Target, an integrase from Scalindua (possibly a single domain of it): MYANIDDFVEDLNKLKKEYLPNSELETVYKRTDKVSIRITISSSIFIDVYANIENNRYDLSLIKDNQRVFGYDNLESWHYHPLNKQDDHIEIDEPSFNKIFNELTNLIHIL

Starting binder, an antibody Fv: VH: EVQLVESGGNLVQPGGSLRLSCEVSGFTFSNYFMSWVRQAPGQGLEWLSIISKRGSTYYAESVKDRFTISRPDSKNTLYLQMNSLRAEDTGTYFCARVRISPPYGMDVWGQGTTVTVSS VL: DIQMTQSPSSLSASVGDRVTITCQASQDNDNPVNWYQQKPGKAPKLLIYGDSNRYTGVSSKFSGSGSGTHFTLTISSLQPEDIATYYCQQLDESSSSFGGGTKVEIK

The predicted pose of the binder on its target:
């Protein structure tokens, strides 16, 4: 949970640098309390990151060929969408973003 | 091919009810927020309702308590139940798909179905 | 509720003109602002989402900008196929509102 959007963006940049150093990070949309960021892995593989600190909402989605193939979000509660089962919601306790990035990196290697 | 097809528009009397349907194809319905938007003849667009991918519902004040959006499991269909219809509800009703990821935008629209409320 | 006031309500311009349409929010707007094109008898089409991002397949002659309470759509060189009504929209996960529309015609 973040009280300041700039702190979220700073932490996201640190995680991107640690886990995905060869990717390109682009801010798609930013306001005082909201941000959308795209991390480009390749021409067909992206990570779309959304944060809204006003209502404590987060979404991290792995996109391949214009389809979500894996993701974490806290719409209503924290859950993730398993690889190849995007309709499934697996309920979890609040994950660390470090854990999320570690899993995303592992999945990207097998895509 | 991504498609949204509305149906169920009709002529109804004031105070009546009507249920609109929006059949979707060409995408994984459960991954997207969906919305209804209407347009009175010769007028602009008016947002009516959004339903989240998990079924949470939100409404414009003008239709709150009269309209119900739904997306029942196992169907590729969005519904709008309209009760206590008024003359000002006359118009073309569009369903729209919201972009899979923020920033949100209504990226695919149906062609609309026409509702006329008159005595 | 954020109301979007769009201006002008209509405009007429020559082929090749640069056209600017404005949309003003009733208060500082934290939600992304989108722009739509609607031709007569047709459904709207998304042009710009998230203030300035062109939707897939949209011509680079369309651009969006703005922040706070002021947002603009620009058509860099107006052509006959651009005759339409244009709408701004603020939208988040739970609510939306549209501007009143701007009808664009060729002189």
């Amino acid at each position: 949970m973040y009280a300041n959007i700039d702190d979220f963006v700073e932490d996201l940049n640190k995680l991107k640098k640690e886990y995905l150093p060869n990717s390109e990070l682009e801010t798609v949309y930013k306001r005082t309390d909201k941000v959308s960021i795209r991390i480009t892995i390749s021409s067909s593989i992206f990570i779309d990151v959304y944060a809204n600190i006003e209502n404590n909402r987060y979404d991290l989605s792995l996109i391949k060929d214009n389809q979500r193939v894996f993701g974490y979000d806290n719409l209503e509660s924290w859950h993730y969408h398993p690889l190849n089962k995007q309709d499934d919601h697996i309920e979890i306790d609040e994950p660390s973003f470090n854990k999320i990035f570690n899993e995303l990196t592992n999945l990207i290697h097998i895509l | 091919e991504v498609q949204l097809v509305e149906s169920g528009g009709n002529l109804v009397q004031p105070g009546g009810s009507l249920r609109l349907s929006c059949e979707v194809s060409g995408f994984t319905f459960s991954n997207y927020f969906m919305s209804w938007v209407r347009q009175a003849p010769g007028q602009g667009l008016e947002w009516l309702s959004i339903i989240s991918k998990r079924g949470s519902t939100y409404y414009a004040e003008s239709v709150k308590d009269r309209f119900t959006i739904s997306r029942p499991d196992s169907k590729n269909t969005l519904y709008l139940q309209m009760n206590s219809l008024r003359a000002e509800d006359t118009g073309t009703y569009f369903c729209a798909r919201v972009r899979i990821s923020p920033p949100y935008g209504m990226d695919v629209w149906g062609q609309g179905t026409t509702v006329t409320v008159s005595s | 509720d954020i109301q979007m006031t769009q201006s002008p309500s209509s405009l007429s311009a020559s082929v090749g003109d640069r056209v600017t349409i404005t949309c003003q929010a009733s208060q500082d707007n934290d939600n992304p602002v989108n722009w739509y094109q609607q031709k007569p008898g047709k459904a709207p089409k998304l042009l710009i989402y998230g203030d300035s991002n062109r939707y897939t397949g949209v011509s680079s002659k369309f651009s969006g900008s703005g922040s706070g309470t002021h947002f603009t759509l620009t058509i860099s060189s107006l052509q006959p196929e651009d005759i339409a009504t244009y709408y701004c929209q603020q939208l988040d996960e739970s609510s939306s509102s549209f501007g009143g529309g701007t009808k664009v015609e060729i002189k």

The site spans several target strands and their adjoining loops. Charged residues such as R31, D48, R57, R68 and D73 lie among the less polar V28, Y29, Y50 and L75. Antibody residues are marked HC (heavy chain) or LC (light chain) and numbered sequentially along each chain; unmarked residues belong to the target.

All structures and effects here are expected from computation, not measured, and may not reflect real binding. Each variant is compared with the parent sequence, the best design up to that point.

## Tyrosine at HC 53

The replacement HC K53->Y alters a CDR-H2 lysine that forms a salt bridge with D73 and packs on L75, but also sits near the like charge of R68. In the prediction, this tends to improve binding, and the variant becomes the parent sequence. The tyrosine hydrogen-bonds to D73 and lies against L75 and H89. A neutral ring probably fills the space better while relieving repulsion from R68.

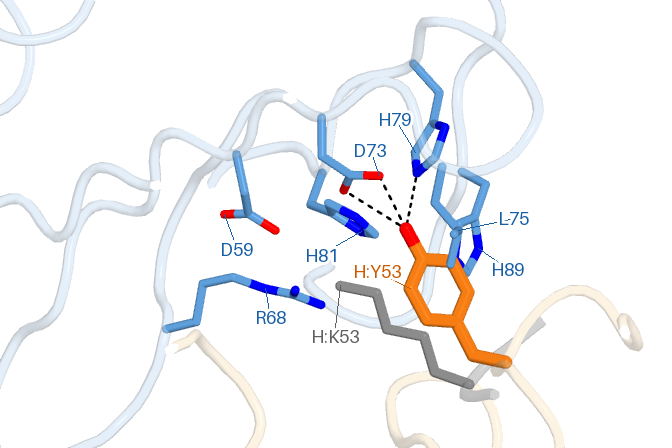
HC K53->Y near R68, D73, L75 and H89, with the old side chain gray, the new one orange and target residues blue. Throughout, dashed lines are the polar contacts of just the one model drawn; the text counts only contacts that most of the models share.

## Glutamate at HC 31

HC N31->E changes a CDR-H1 asparagine that hydrogen-bonds to R68. The variant is predicted to bind less strongly than the parent sequence and is set aside. The glutamate makes a salt bridge with R68, contacts Q86 and D87, and hydrogen-bonds to the D87 backbone. These apparent gains do not explain the result, though placing a carboxylate beside acidic D87 may carry a cost.

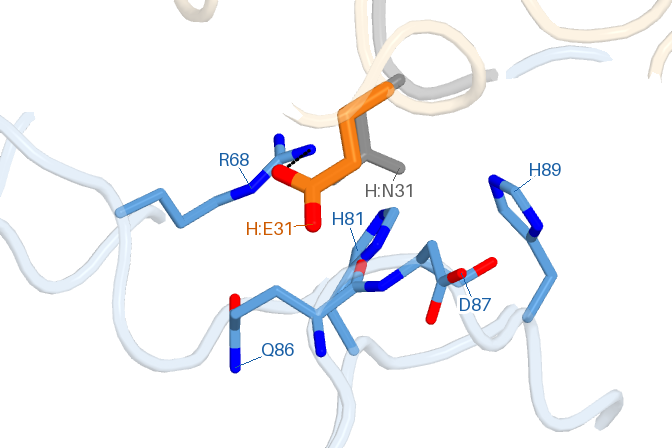
HC N31->E beside R68, Q86 and D87.

## Lysine at LC 51

LC D51->K reverses the charge of a CDR-L2 aspartate that pairs with R31. Predicted binding is about level with the parent sequence, which is retained. The lysine finds no lasting contact, and the antibody adopts a different pose. Because the pose changes, the tie says little about what the original salt bridge contributes.

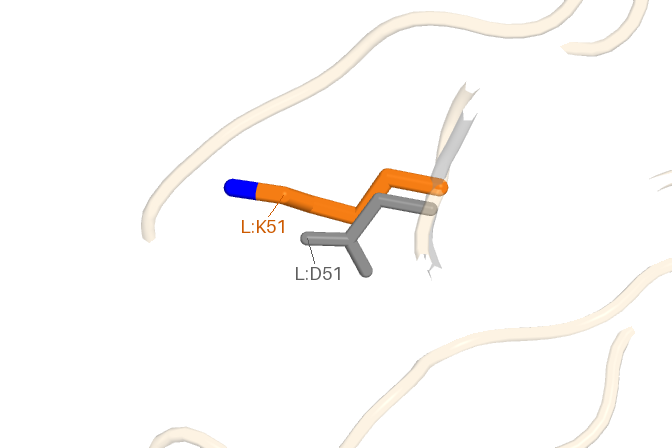
LC D51->K, with the earlier binder overlaid on the new pose and no target residue near enough to draw.

## Asparagine at LC 50

LC G50->N adds a side chain where a CDR-L2 glycine only grazes V28 and Y29. Computed affinity is far lower, and the glycine stays. The asparagine gains no real contact, while HC S101 loses its hydrogen bond to D48 and HC P103 leaves V28. The added bulk appears to disturb the seating of neighboring CDR-H3.

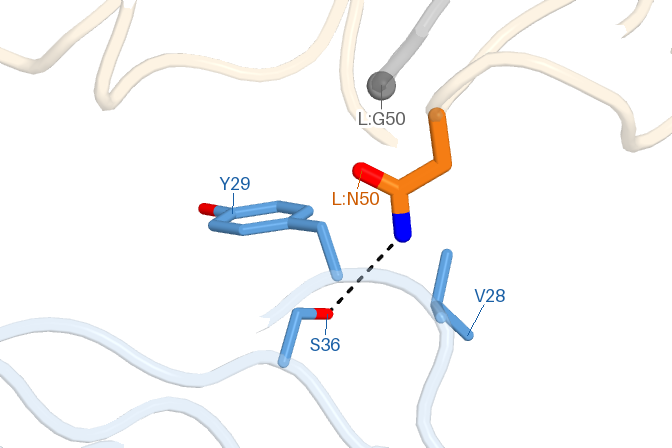
LC G50->N next to V28, Y29 and S36.

## Lysine at HC 101

HC S101->K lengthens a CDR-H3 residue whose hydroxyl hydrogen-bonds to D48. By prediction, the mutant should bind less avidly than the parent sequence, so it is dropped. The lysine forms a salt bridge with D48 and reaches I63, but approaches positively charged R38, and HC N31 trades its bond to R68 for one to D87. Repulsion and a strained fit probably outweigh the new ion pair.

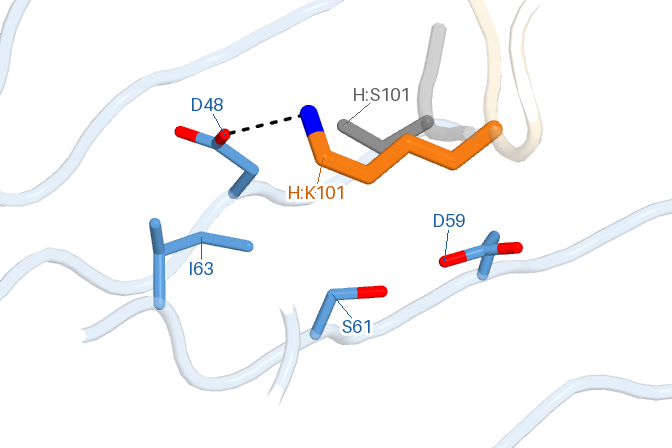
HC S101->K among D48, D59, S61 and I63.

## Asparagine at HC 53

HC Y53->N removes the ring that rests on L75 and H89 and hydrogen-bonds to D73. This is expected to leave the antibody less able to bind, and the tyrosine is kept. The asparagine merely brushes R68 and L75, and HC R54 stops packing on E76. Neutrality alone seems insufficient here; the side chain must also fill the space.

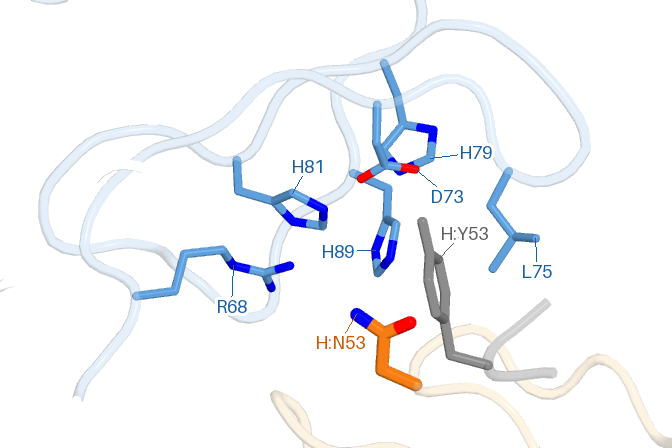
HC Y53->N facing R68, D73, L75 and H89.

## Arginine at LC 93

Consider LC E93->R, at a CDR-L3 glutamate that lies against R57 and forms a salt bridge with it. Modelled binding worsens greatly, and the variant is discarded. No reliable pose emerges, so new contacts cannot be assigned. Turning an attractive pair into two facing positive charges is the likely cause.

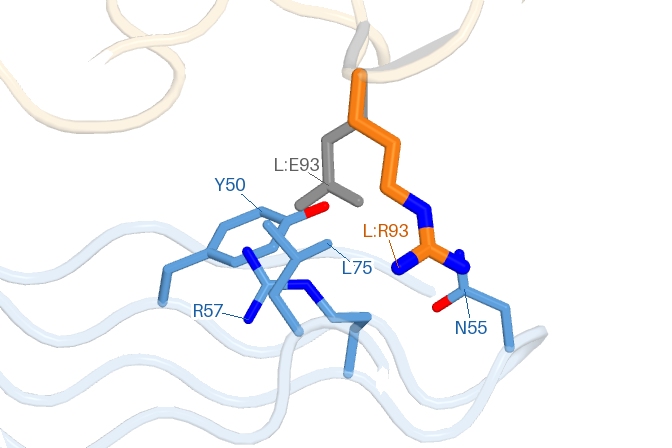
LC E93->R overlaid on the earlier pose, near Y50, N55 and R57.

## Alanine at HC 101

HC S101->A deletes just the hydroxyl that bonds to D48. The variant is computed to bind less strongly, so the serine remains. The alanine makes only a glancing contact with D59. Together with the lysine result, this suggests that the position needs both small size and a hydrogen-bond donor.

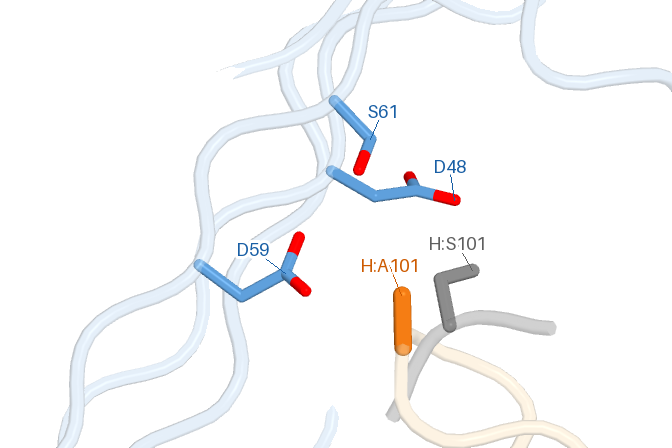
HC S101->A near D48, D59 and S61.

## Histidine at HC 102

HC P102->H replaces a CDR-H3 proline that packs on Y50. The prediction places this variant above the parent sequence, and it is carried forward. The histidine also packs on Y50, and LC D30 gains a backbone hydrogen bond to Y29. The contacts change too little to give a firm reason, although an aromatic partner for Y50 or a freer loop backbone could help.

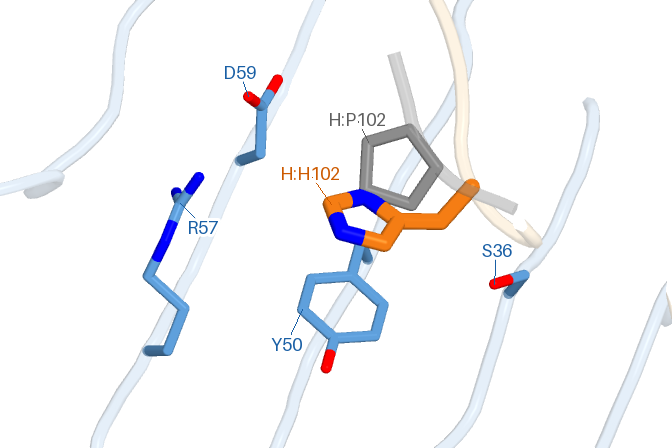
HC P102->H beside Y50, R57 and D59.

## Tyrosine at LC 93

LC E93->Y puts a neutral ring in place of the glutamate paired with R57. Predicted affinity is much lower, and the parent sequence stands. The tyrosine hydrogen-bonds to N55 instead, while CDR-L1 rearranges its contacts and LC N29 loses its backbone bond to R31. Since both arginine and tyrosine fare poorly, the negative charge facing R57 probably matters in itself.

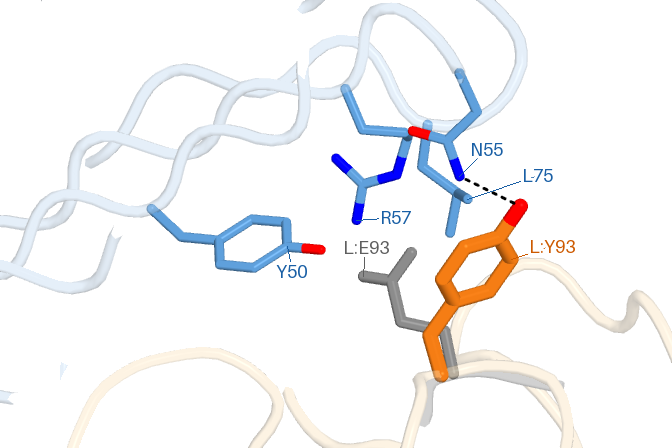
LC E93->Y near Y50, N55 and R57.

## Phenylalanine at HC 103

HC P103->F enlarges the CDR-H3 residue that sits on V28 and Y29. The mutant is expected to bind far less avidly and is not kept. The phenylalanine holds no stable contact, HC I100 leaves R68, and HC S101 loses D48. The compact proline probably both fits this surface and shapes the loop, roles that a larger hydrophobic group cannot take over.

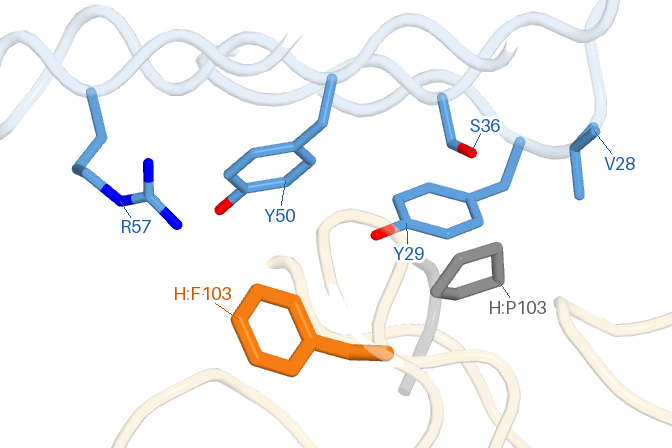
HC P103->F near V28, Y29, S36 and Y50.

## Asparagine at HC 56

HC S56->N exchanges a CDR-H2 serine, hydrogen-bonded to E76, for another polar residue. The antibody is predicted to be about as able to bind as before, and the serine is retained. The asparagine preserves the bond and adds some packing on E76. Either small donor appears adequate.

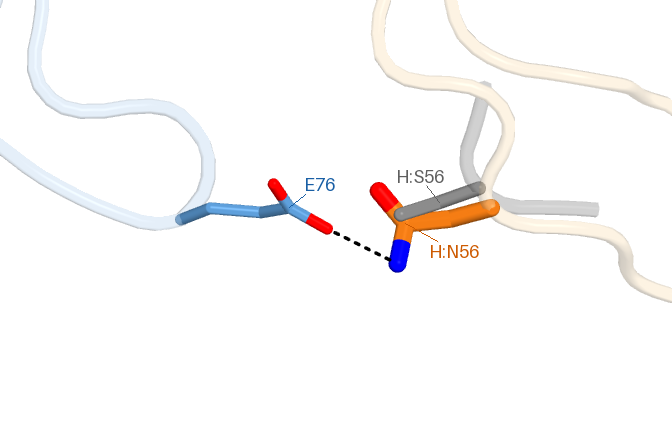
HC S56->N alongside E76.

## Arginine at HC 103

Consider HC P103->R, which brings a long, charged side chain to the proline's place on V28 and Y29. It is predicted to worsen binding sharply and is dropped. The complex has no dependable pose to interpret. As with phenylalanine, extra bulk and the loss of proline's backbone constraint are plausible causes.

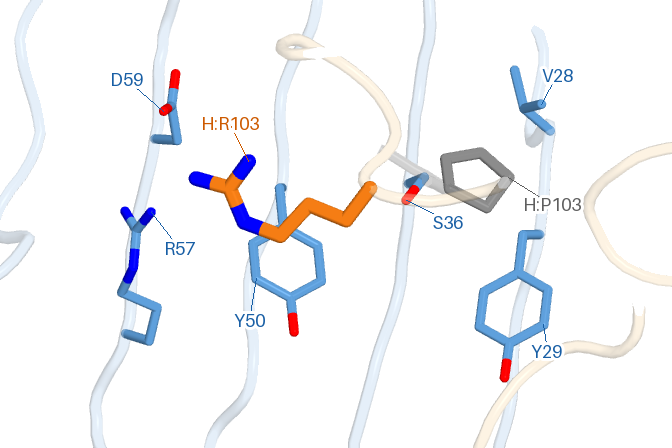
HC P103->R overlaid on the earlier pose, near V28, Y29, Y50 and R57.

## Glutamate at HC 31 with HC H102

HC N31->E is now made in a parent sequence carrying HC H102, where the asparagine hydrogen-bonds to R68 and packs against it. This variant is predicted to bind more strongly and becomes the parent sequence. The glutamate again pairs with R68 and touches Q86, but now hydrogen-bonds to H81 and no longer contacts D87.

The two backgrounds differ only at HC 102, yet the same replacement has opposite effects. The histidine may seat the antibody so that the carboxylate finds better partners, though that is an inference.

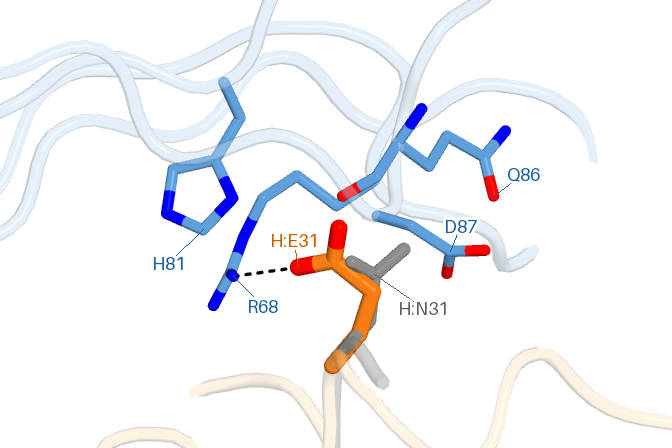
HC N31->E among R68, H81, Q86 and D87.

## Lysine at HC 52

HC S52->K extends a CDR-H2 serine that only skims L75 and E76. The calculation places its binding below the parent sequence, which is unchanged. The lysine packs on L75 but forms no salt bridge with E76. Confining a flexible, charged group against a leucine may cost more than the contact returns.

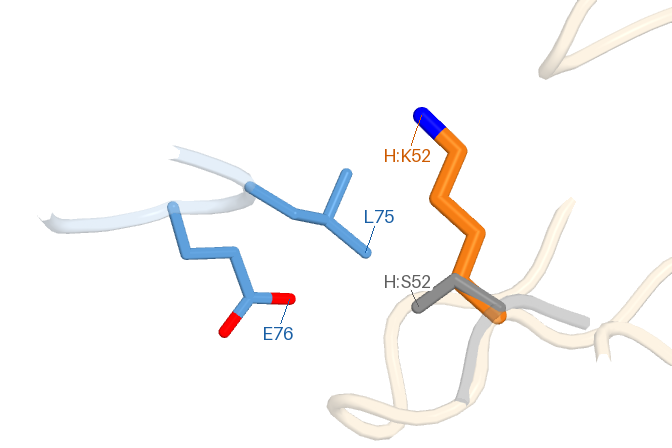
HC S52->K beside L75 and E76.

## Phenylalanine at HC 53

HC Y53->F removes the hydroxyl from the tyrosine that bonds to D73 and rests on L75. Predicted affinity is similar, and the tyrosine stays. The phenylalanine packs on D73, L75 and H89 without the hydrogen bond. Set beside lysine and asparagine, this points to the ring as the useful feature.

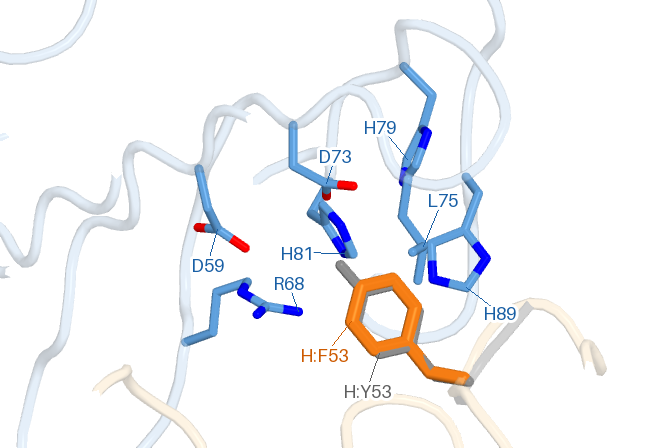
HC Y53->F near D73, L75 and H89.

## The resulting design

The best design carries HC N31->E + HC K53->Y + HC P102->H. It is predicted to bind far better than the starting antibody, and its interface is modelled with confidence.

Final sequence: VH: EVQLVESGGNLVQPGGSLRLSCEVSGFTFSEYFMSWVRQAPGQGLEWLSIISYRGSTYYAESVKDRFTISRPDSKNTLYLQMNSLRAEDTGTYFCARVRISHPYGMDVWGQGTTVTVSS VL: DIQMTQSPSSLSASVGDRVTITCQASQDNDNPVNWYQQKPGKAPKLLIYGDSNRYTGVSSKFSGSGSGTHFTLTISSLQPEDIATYYCQQLDESSSSFGGGTKVEIK

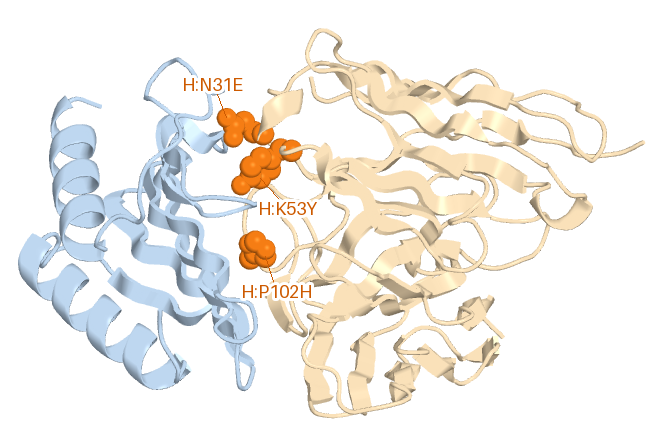
The final complex, with the target pale blue, the antibody pale orange and the replaced side chains shown as orange spheres.

## What the target asks of a binder

The predictions favor an acidic residue at LC 93 to meet R57 and an aromatic ring at HC 53 against L75. In CDR-H3 they favor a small hydrogen-bond donor at HC 101 for D48, histidine over proline at HC 102 beside Y50, and proline at HC 103 on V28 and Y29. Glutamate at HC 31 suits R68, but is favored only with HC H102 present. Serine and asparagine serve equally at HC 56.

HC R54, which engages L75, H79 and E91, and the CDR-L1 backbone bonds to Y29, R31 and K34 also span the modelled interface, though no replacement tests them directly.

The predictions argue against added bulk at LC 50 and HC 103, lysine at HC 52 or HC 101, and loss of the negative charge at LC 93. A new salt bridge is no guarantee of improvement, since its value appears to depend on nearby charges and on how the other loops sit.